# Nanobody mutants against a bacterial DUF3237 domain protein

The nanobody covered an acidic surface of a bacterial DUF3237 domain-containing protein, where glutamate-rich strands lay beside loops carrying aspartates and glycines. All structures and binding effects described here were computed and would need testing in the laboratory.

Target sequence: MLEPADFVDVVDHPYFPLAVGSRWVYEGEDDGEVERVEVVVTGRRREILGISATVVRDTVYVDGELAEDTFDWFAQDRDGNVWYLGEDTREFENGVAVSAAGAWEAGIDGAKPGIVMLAEPASGDAYRQELYEGEAEDMARVVDVAAERTVPTGTYQDVLVTEDWNPLDPDVFEEKWYAAGVGLIGERKLTGGKGRVELIEFTAGG

Starting nanobody (VHH): DVQLQASGGGSVQAGGSLRLSCVASQNLKYFKTMGWYRQVPGSQRERVALISRSGTTYAGSVEGRFTISRDNAKNSIYLQMNNLKPEDSAVYYCRAKRSHAYWGQGTQVTVSS

The two are predicted to dock like this:
């Protein structure tokens, strides 16, 4: 069980920095559709299991139309691990919310906290990012800590690379790329399609 | 919320045919991809057939024997399985995805030699 006293009020992990007002814009293609993702660290807090979590808004547009609007909840412990405490998510069709599938909150209906970023990630480390049985079971493994990647915002060194999958869905298998001081700079599908999304704009908050 | 209902499984002798159906609670145009998957005990679930905006794809082991199709008016996708072999025996699942992937309950296909 997580203890609130083991958490700090900021998320400042070098590979997952969440200063208030930080903004990322990603763009790419997934199965012939243009995808745009906008991520903003809000100034809002949410209390989950007694822990004050940072609220991050993640908005997905497909061919220019709103497809998904998500509020994610993260908190950093004193050891430096960044925990994923849940999300409030909605899918849209023609401007109308049609599904809340994938939403979860730690401590509700058996859902448990996951890890989004290990304090000191090393090749071979594996962790659960979401642990809500039958609903959200995403996993990750660190495969490289010293990669080089080029995306529209630049060429980055010492990139942290993870493989992300879902044990019950063979079409969920992705590679994610994290740069120090920025966070996620891109991702690509390894199976189930040819989708790739890359960082095109980053503004640090603070 | 979004639900999928799979049916059409059963027992058949090798060389036979079966047609699987999957009815969605949403208009099929809501989904980006739809497909059929199968699983034998102790193995990972594997993709059998996929239909998307870009067309259809099939696992090599079923290509030429299985056909995925859809009927938008009935909110249904189908898997026509011809020339069935004992190695096609599995629980078959339909999957449909826009952002989140939705799964039907499985339907058992058993092919005896």
């Amino acid at each position: 069980m997580l203890e609130p006293a083991d958490f700090v009020d900021v998320v400042d992990h070098p590979y997952f920095p969440l200063a208030v007002g930080s903004r990322w814009v990603y763009e790419g293609e997934d199965d012939g559709e243009v995808e745009r993702v906008e991520v903003v660290v809000t100034g809002r807090r949410r209390e989950i299991l007694g822990i004050s979590a940072t609220v991050v808004r993640d908005t997905v547009y497909v061919d220019g139309e709103l497809a998904e609007d998500t509020f994610d909840w993260f908190a950093q412990d004193r050891d430096g691990n960044v925990w994923y405490l849940g999300e409030d998510t909605r899918e849209f069709e023609n401007g109308v919310a049609v599904s809340a599938a994938g939403a979860w909150e730690a401590g509700i209906d058996g859902a448990k906290p996951g890890i989004v970023m290990l304090a000191e990630p090393a090749s071979g480390d594996a962790y659960r990012q979401e642990l809500y049985e039958g609903e959200a079971e995403d996993m990750a493994r660190v495969v490289d800590v010293a990669a080089e990647r080029t995306v529209p915002t630049g060429t980055y060194q010492d990139v942290l690379v993870t493989e992300d999958w879902n044990p019950l869905d063979p079409d969920v298998f992705e590679e994610k790329w994290y740069a120090a001081g920025v966070g996620l700079i891109g991702e690509r599908k390894l199976t189930g399609g040819k989708g790739r999304v890359e960082l095109i704009e980053f503004t640090a908050g603070g | 919320d979004v639900q999928l209902q799979a049916s059409g499984g059963g027992s058949v002798q090798a060389g036979g045919s079966l047609r699987l159906s999957c009815v969605a609670s949403q208009n099929l145009k809501y989904f980006k991809t739809m497909g059929w998957y199968r699983q034998v005990p102790g193995s990972q679930r594997e993709r059998v057939a996929l239909i998307s905006r870009s067309g259809t794809t099939y696992a090599g082991s079923v290509e030429g024997r299985f056909t995925i199709s859809r009927d938008n008016a009935k909110n249904s996708i189908y898997l026509q399985m011809n020339n069935l072999k004992p190695e096609d025996s599995a629980v078959y699942y339909c999957r449909a995805k826009r952002s989140h992937a939705y799964w039907g309950q499985g339907t058992q296909v058993t092919v005896s030699s």

Residues are numbered sequentially along each chain, without an antibody numbering scheme. At the start, the binder's CDR1 and CDR2 lay near target Asp31 and Glu33. CDR3 ran along target Glu91 and, with nearby framework residues, met the loop holding target Asp169 and Asp171. Every mutation was made in the binder, and each mutant was built on and compared with the running best.

## 1. Arg95→Trp

Arg95→Trp in CDR3 left predicted affinity about the same and was not kept. The arginine had formed salt bridges with target Asp169 and Asp171, whereas tryptophan rested against Leu168 and Asp169. The pose shifted, with binder Tyr37 leaving target Pro170 and Asp171 and binder Thr33 gaining a hydrogen bond to target Asp169. The new contacts may have offset the lost charge pairing.

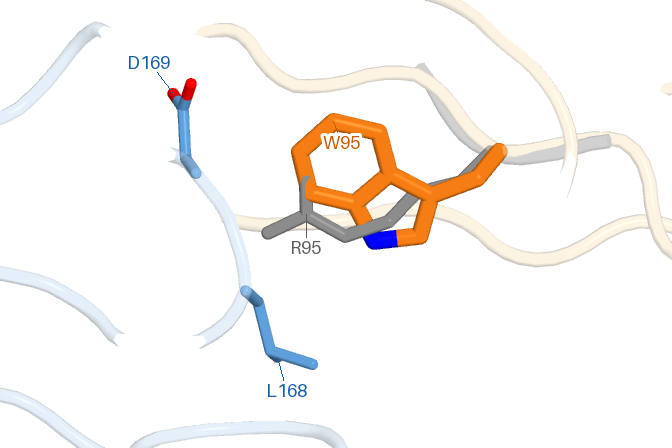
Arg95→Trp near target Leu168 and Asp169, with the old binder laid onto the new pose, the old side chain gray, the new one orange and target residues blue. Here and below, any dashes link polar atoms that lie close in one sampled model; the text counts only contacts that most of the models share.

## 2. Ala101→Tyr

The CDR3 mutant Ala101→Tyr ranked worse. Alanine had only grazed target Asp169, and with tyrosine the complex could not be placed reliably. A large ring may not fit here, though no dependable contacts were available to check this.

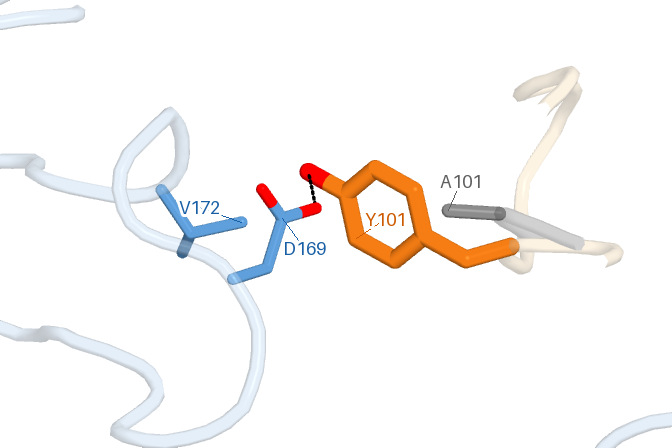
Ala101→Tyr with target Asp169 and Val172.

## 3. Arg98→Tyr

Predicted affinity was far lower with Arg98→Tyr in CDR3. Arginine had hydrogen-bonded to the backbone of target Phe92, between Glu91 and Glu93. The mutant's pose was too uncertain to interpret, but a flexible, positive side chain plausibly suited this acidic strand better than a neutral ring.

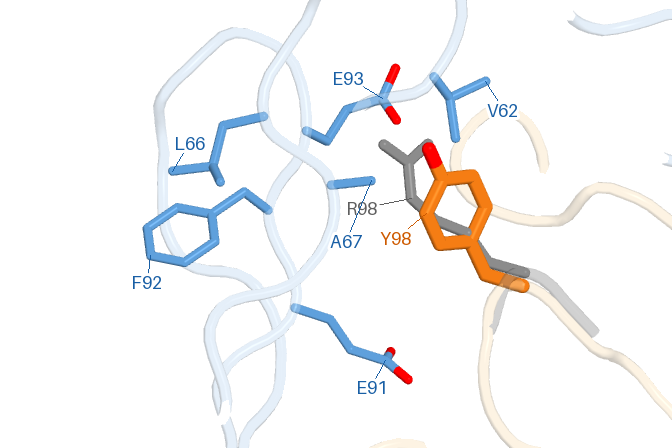
Arg98→Tyr with target Glu91, Phe92, Glu93 and their neighbors.

## 4. Ser52→Thr

Ser52→Thr in CDR2 made no appreciable difference to the ranking and was set aside. Serine had scarcely reached target Asp31, and threonine made no consistent contact, so neither small side chain appeared to contribute much.

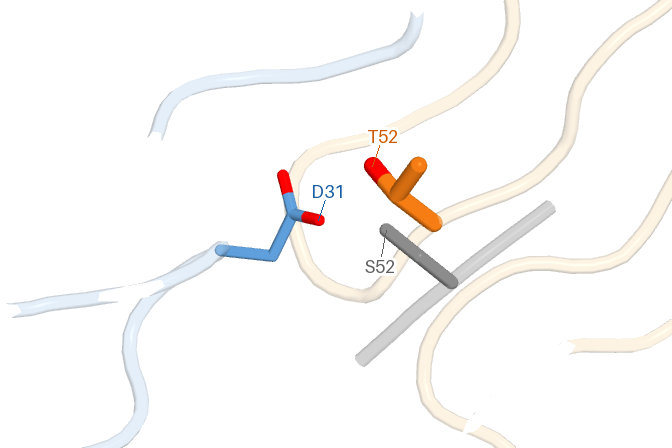
Ser52→Thr with target Asp31.

## 5. Arg95→Lys

With Arg95→Lys, predicted affinity was higher, and this mutant became the running best. Lysine kept the salt bridges to target Asp169 and Asp171, with less of arginine's packing against them. The contacts did not explain the gain, although the smaller charged group may have sat more easily against this loop.

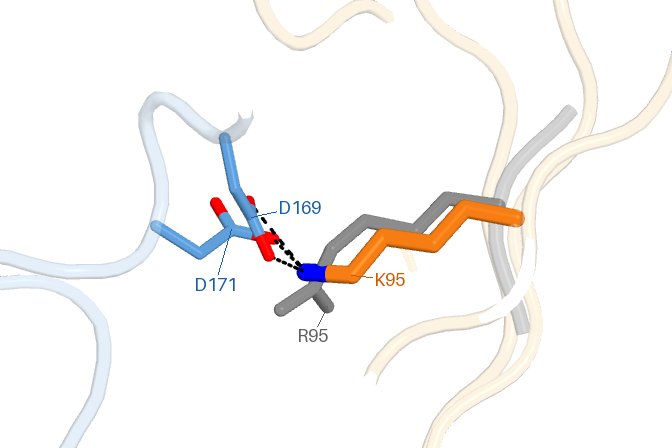
Arg95→Lys with target Asp169 and Asp171.

## 6. Arg98→His and Tyr102→Gln

Together, the CDR3 mutations Arg98→His and Tyr102→Gln were expected to hurt binding. Histidine retained the bond to the target's Phe92 backbone, added one to Glu93 and lay against Glu91, Phe92 and Val98. Glutamine still touched target Ala101 but lost tyrosine's hydrogen bonds to target Glu91 and Ser99. Either that loss or the removal of arginine's charge could have been responsible.

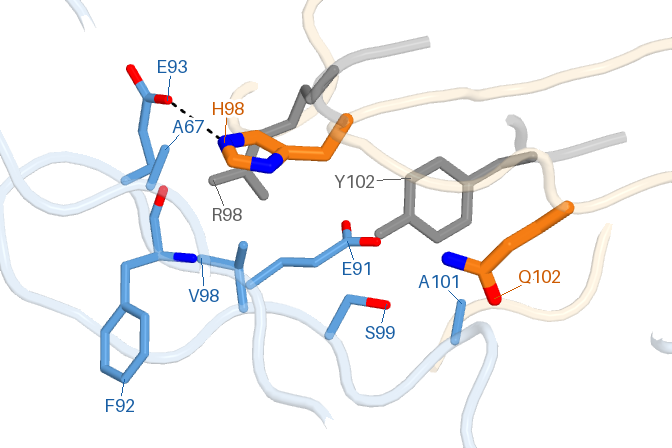
Arg98→His and Tyr102→Gln with target Glu91, Phe92, Glu93, Val98, Ser99 and Ala101.

## 7. Tyr102→Arg

Tyr102→Arg ranked better and joined Lys95 in the running best. Arginine replaced tyrosine's hydrogen bond to target Glu91 with a salt bridge, while still bonding to target Ser99 and touching target Ala101. Binder His100 also settled against target Gly102. The likely benefit was a complementary charge added without giving up the neighboring interactions.

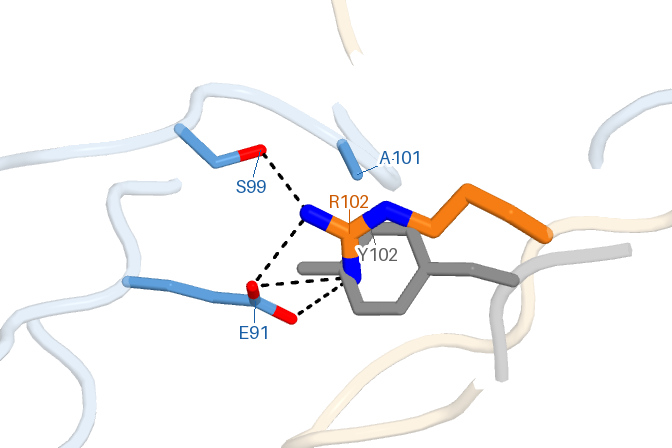
Tyr102→Arg with target Glu91, Ser99 and Ala101.

## 8. Arg53→Tyr and Arg98→Phe

Combining Arg53→Tyr in CDR2 with Arg98→Phe in CDR3 gave a far worse ranking. Binder Arg53 had made salt bridges to target Glu33 and Asp63, while tyrosine found no lasting contact. Phenylalanine lay against target Ala67, Glu91 and Phe92 but lacked arginine's backbone hydrogen bond. Removing positive charge from both acidic patches was probably costly, though each mutation's share was unknown.

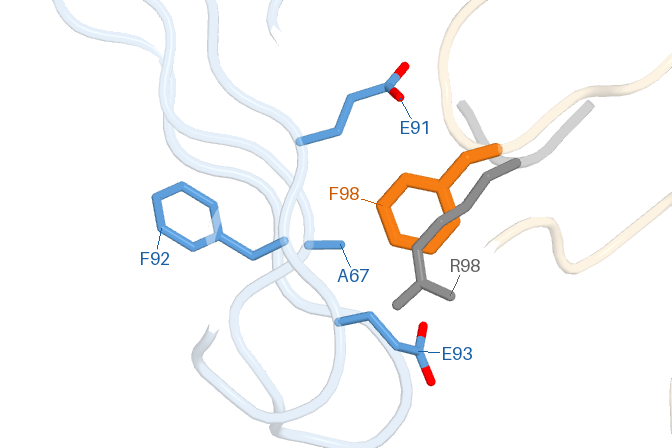
Arg98→Phe with target Ala67, Glu91, Phe92 and Glu93.

## 9. Ser54→Asn and Ala101→Arg

Predicted affinity was far lower for Ser54→Asn in CDR2 paired with Ala101→Arg in CDR3. Serine had hydrogen-bonded to target Asp31, but the mutant gave no trustworthy pose for comparison. As in mutant 2, a bulky residue at binder position 101 accompanied an uncertain complex, which suggested limited room without clearing Asn54.

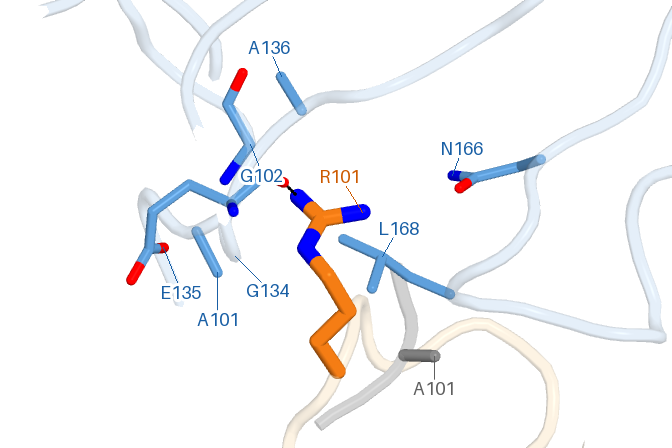
Ala101→Arg with target Ala101, Gly102, Glu135, Asn166 and Leu168.

## 10. Ser54→Arg and His100→Tyr

The mutant carrying Ser54→Arg and the CDR3 mutation His100→Tyr ranked worse. Arginine leaned on target Asp31 without forming a salt bridge, and serine's hydrogen bond was gone. Tyrosine preserved histidine's bonds to target Glu68 and Glu91, added one to Glu87 and touched Thr89. The lost Asp31 bond may have outweighed these additions, or the larger ring may itself have been unfavorable.

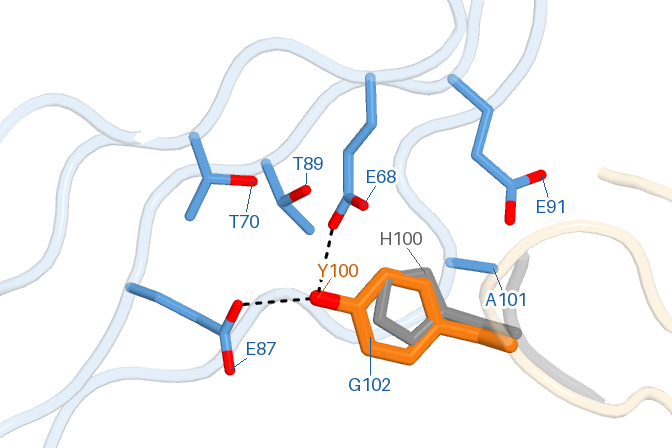
His100→Tyr with target Glu68, Glu87, Thr89, Glu91, Ala101 and Gly102.

## 11. Ser52→Tyr

Ser52→Tyr was expected to hurt binding. Like serine, tyrosine only brushed target Asp31. Elsewhere, binder Lys32 gained salt bridges to target Asp30 and Glu35, but binder Ser99 lost its backbone bond to target Glu91 and binder Tyr37 its packing on target Asp171. The ring seemed to disturb the interface while contributing little itself.

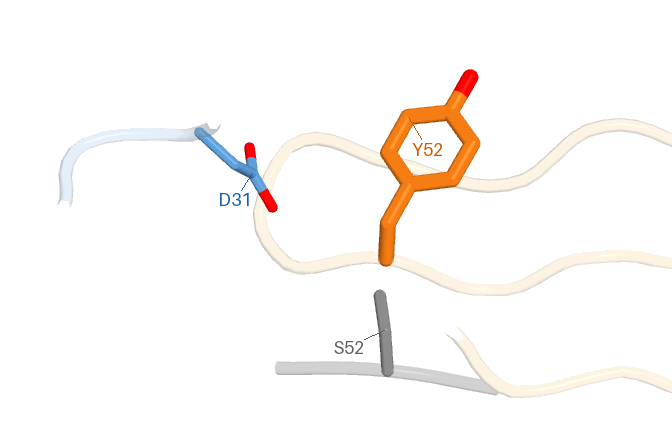
Ser52→Tyr with target Asp31.

## 12. Lys95→Arg and His100→Arg

Lys95→Arg together with His100→Arg ranked far worse. The restored Arg95 made the same contacts as lysine, although mutant 5 had already favored lysine. Arg100 stayed against target Ala101 and Gly102, bonding to the former's backbone, but lost histidine's hydrogen bonds to target Glu68 and Glu91. Both mutations may have contributed, and extra positive charge was evidently not enough even on this acidic surface.

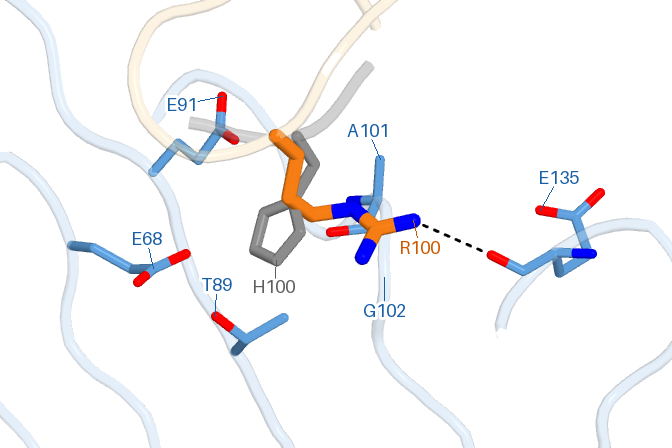
His100→Arg with target Glu68, Glu91, Ala101 and Gly102.

## 13. Ser52→Leu and Ser54→Thr

Predicted affinity was higher with Ser52→Leu and Ser54→Thr, and both were carried forward in the running best. Leucine reached target Gly193, where the absence of a side chain can let a nonpolar group approach the backbone. Threonine kept the hydrogen bond to target Asp31 and added packing against it. Binder Arg47 also bonded to target Thr191, and binder Leu50 met target Asp171. CDR2 appeared to fit more snugly, though this mutant could not apportion the credit.

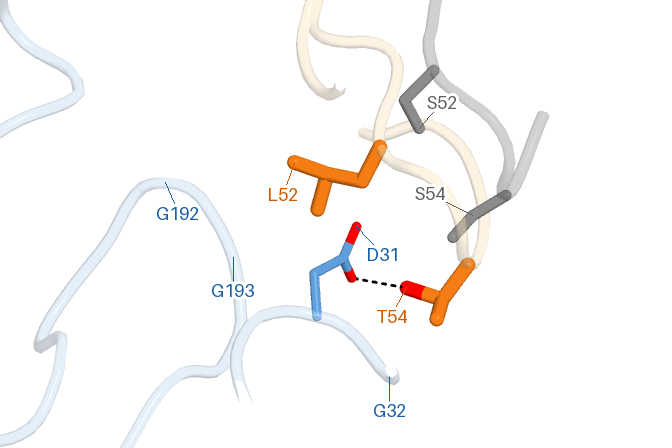
Ser52→Leu and Ser54→Thr with target Asp31, Gly32, Gly192 and Gly193.

## 14. Arg53→Glu

Arg53→Glu was expected to hurt binding severely. Arginine had formed a salt bridge with target Glu33 and a backbone hydrogen bond with target Asp31, whereas glutamate hardly touched Glu33. Binder Leu50 and Leu52 also lost their packing on target Asp171 and Gly193. Repulsion between like charges probably loosened CDR2.

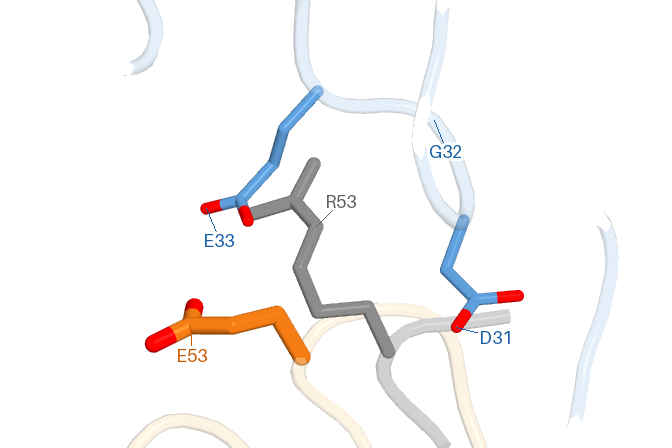
Arg53→Glu with target Asp31, Gly32 and Glu33.

## 15. Leu52→Thr

The Leu52→Thr mutant ranked worse. The shorter threonine rested on target Asp31 instead of Gly193, and binder Leu50 lost contact with target Asp171. Since Thr54 was still present, this supported a contribution from leucine itself, probably through its longer nonpolar reach.

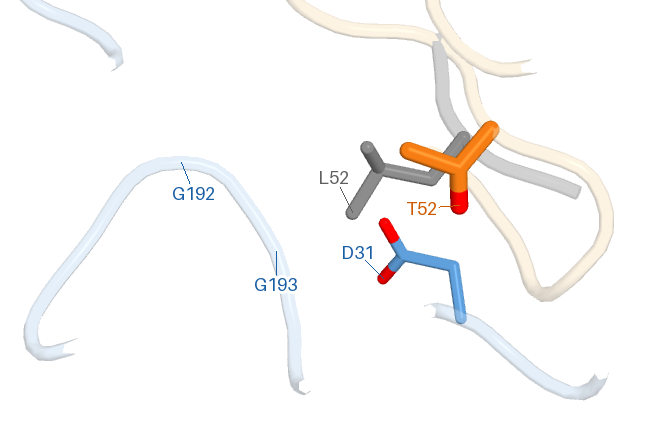
Leu52→Thr with target Asp31, Gly192 and Gly193.

## 16. Arg53→Lys

Predicted affinity was essentially unchanged by Arg53→Lys, so arginine stayed. Lysine preserved the packing and salt bridge with target Glu33, though not the backbone bond to target Asp31. Alongside the glutamate result, this suggested that positive charge mattered more than which basic residue supplied it.

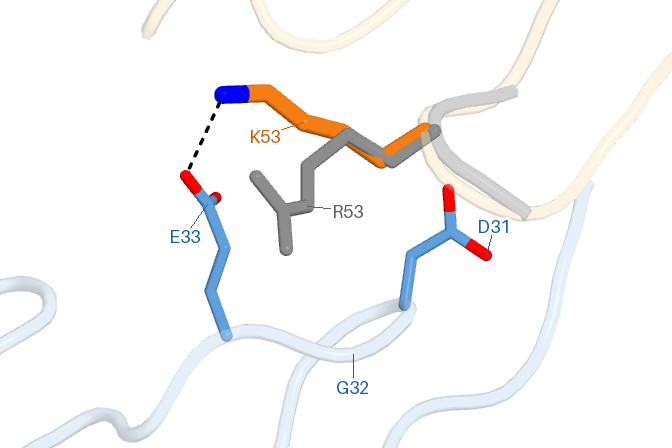
Arg53→Lys with target Asp31, Gly32 and Glu33.

## 17. Thr54→Asn

For Thr54→Asn, predicted affinity was lower. Threonine's hydrogen bond and packing with target Asp31 gave way to glancing contact with Asp31 and Gly32. A short side chain bearing a hydroxyl seemed better placed to bond to this aspartate than the longer amide.

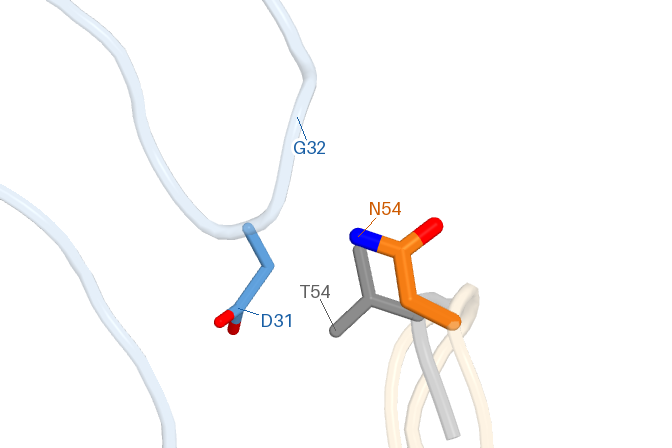
Thr54→Asn with target Asp31 and Gly32.

## 18. Leu52→Phe

Leu52→Phe ranked far worse. Phenylalanine still touched target Gly193 and also reached Gly192 and Asp31. However, binder Arg47 lost its bond to target Thr191, and binder Lys32 exchanged target Glu33 for Asp30 and Glu35. As with tyrosine here, the rigid ring apparently disturbed neighboring contacts.

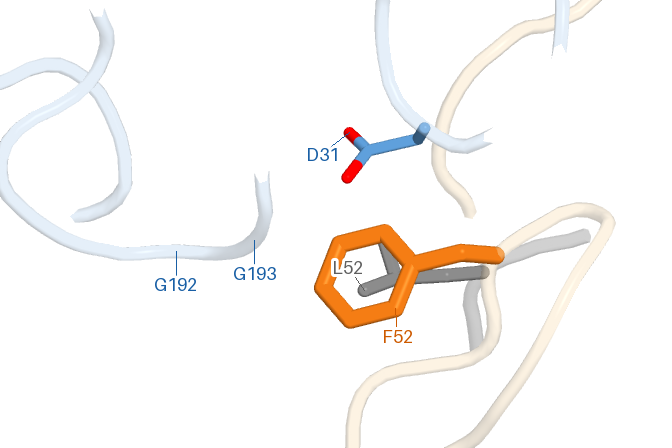
Leu52→Phe with target Asp31, Gly192 and Gly193.

## The final design and what the target wants

The best design overall was mutant 13, which carried Ser52→Leu, Ser54→Thr, Arg95→Lys and Tyr102→Arg. It ranked far better than the start, and its interface was predicted with moderate confidence.

Final nanobody: DVQLQASGGGSVQAGGSLRLSCVASQNLKYFKTMGWYRQVPGSQRERVALILRTGTTYAGSVEGRFTISRDNAKNSIYLQMNNLKPEDSAVYYCKAKRSHARWGQGTQVTVSS

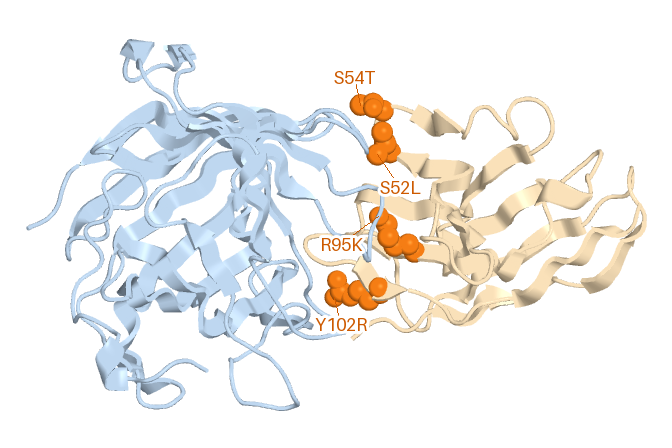
The final complex, with the target pale blue, the binder pale orange and side chains that differ from the start shown as orange spheres.

The predictions favored positive side chains placed against particular target carboxylates. In CDR3, these were Lys95 at target Asp169 and Asp171, Arg98 at target Glu93, and Arg102 at target Glu91. In CDR2, either arginine or lysine served at position 53, facing target Glu33. Binder Tyr37, Arg47, Lys97 and Trp103 also held the target's Asp169 to Asp171 loop, and binder Lys32 paired with target Glu33, but these positions were never varied.

Elsewhere, the predictions favored a close fit. Binder position 52 was best with a medium-sized aliphatic residue, leucine, against target Gly193, and position 54 with a small hydroxyl-bearing residue at target Asp31. His100 bonded to target Glu68 and Glu91 and looked worth retaining, although it was only replaced in combination with other mutations.

The predictions argued against a negative charge at binder position 53, aromatic rings at 52 and 98, and bulk at 101. Neither added contacts nor added positive charge reliably raised predicted affinity when existing hydrogen bonds were lost.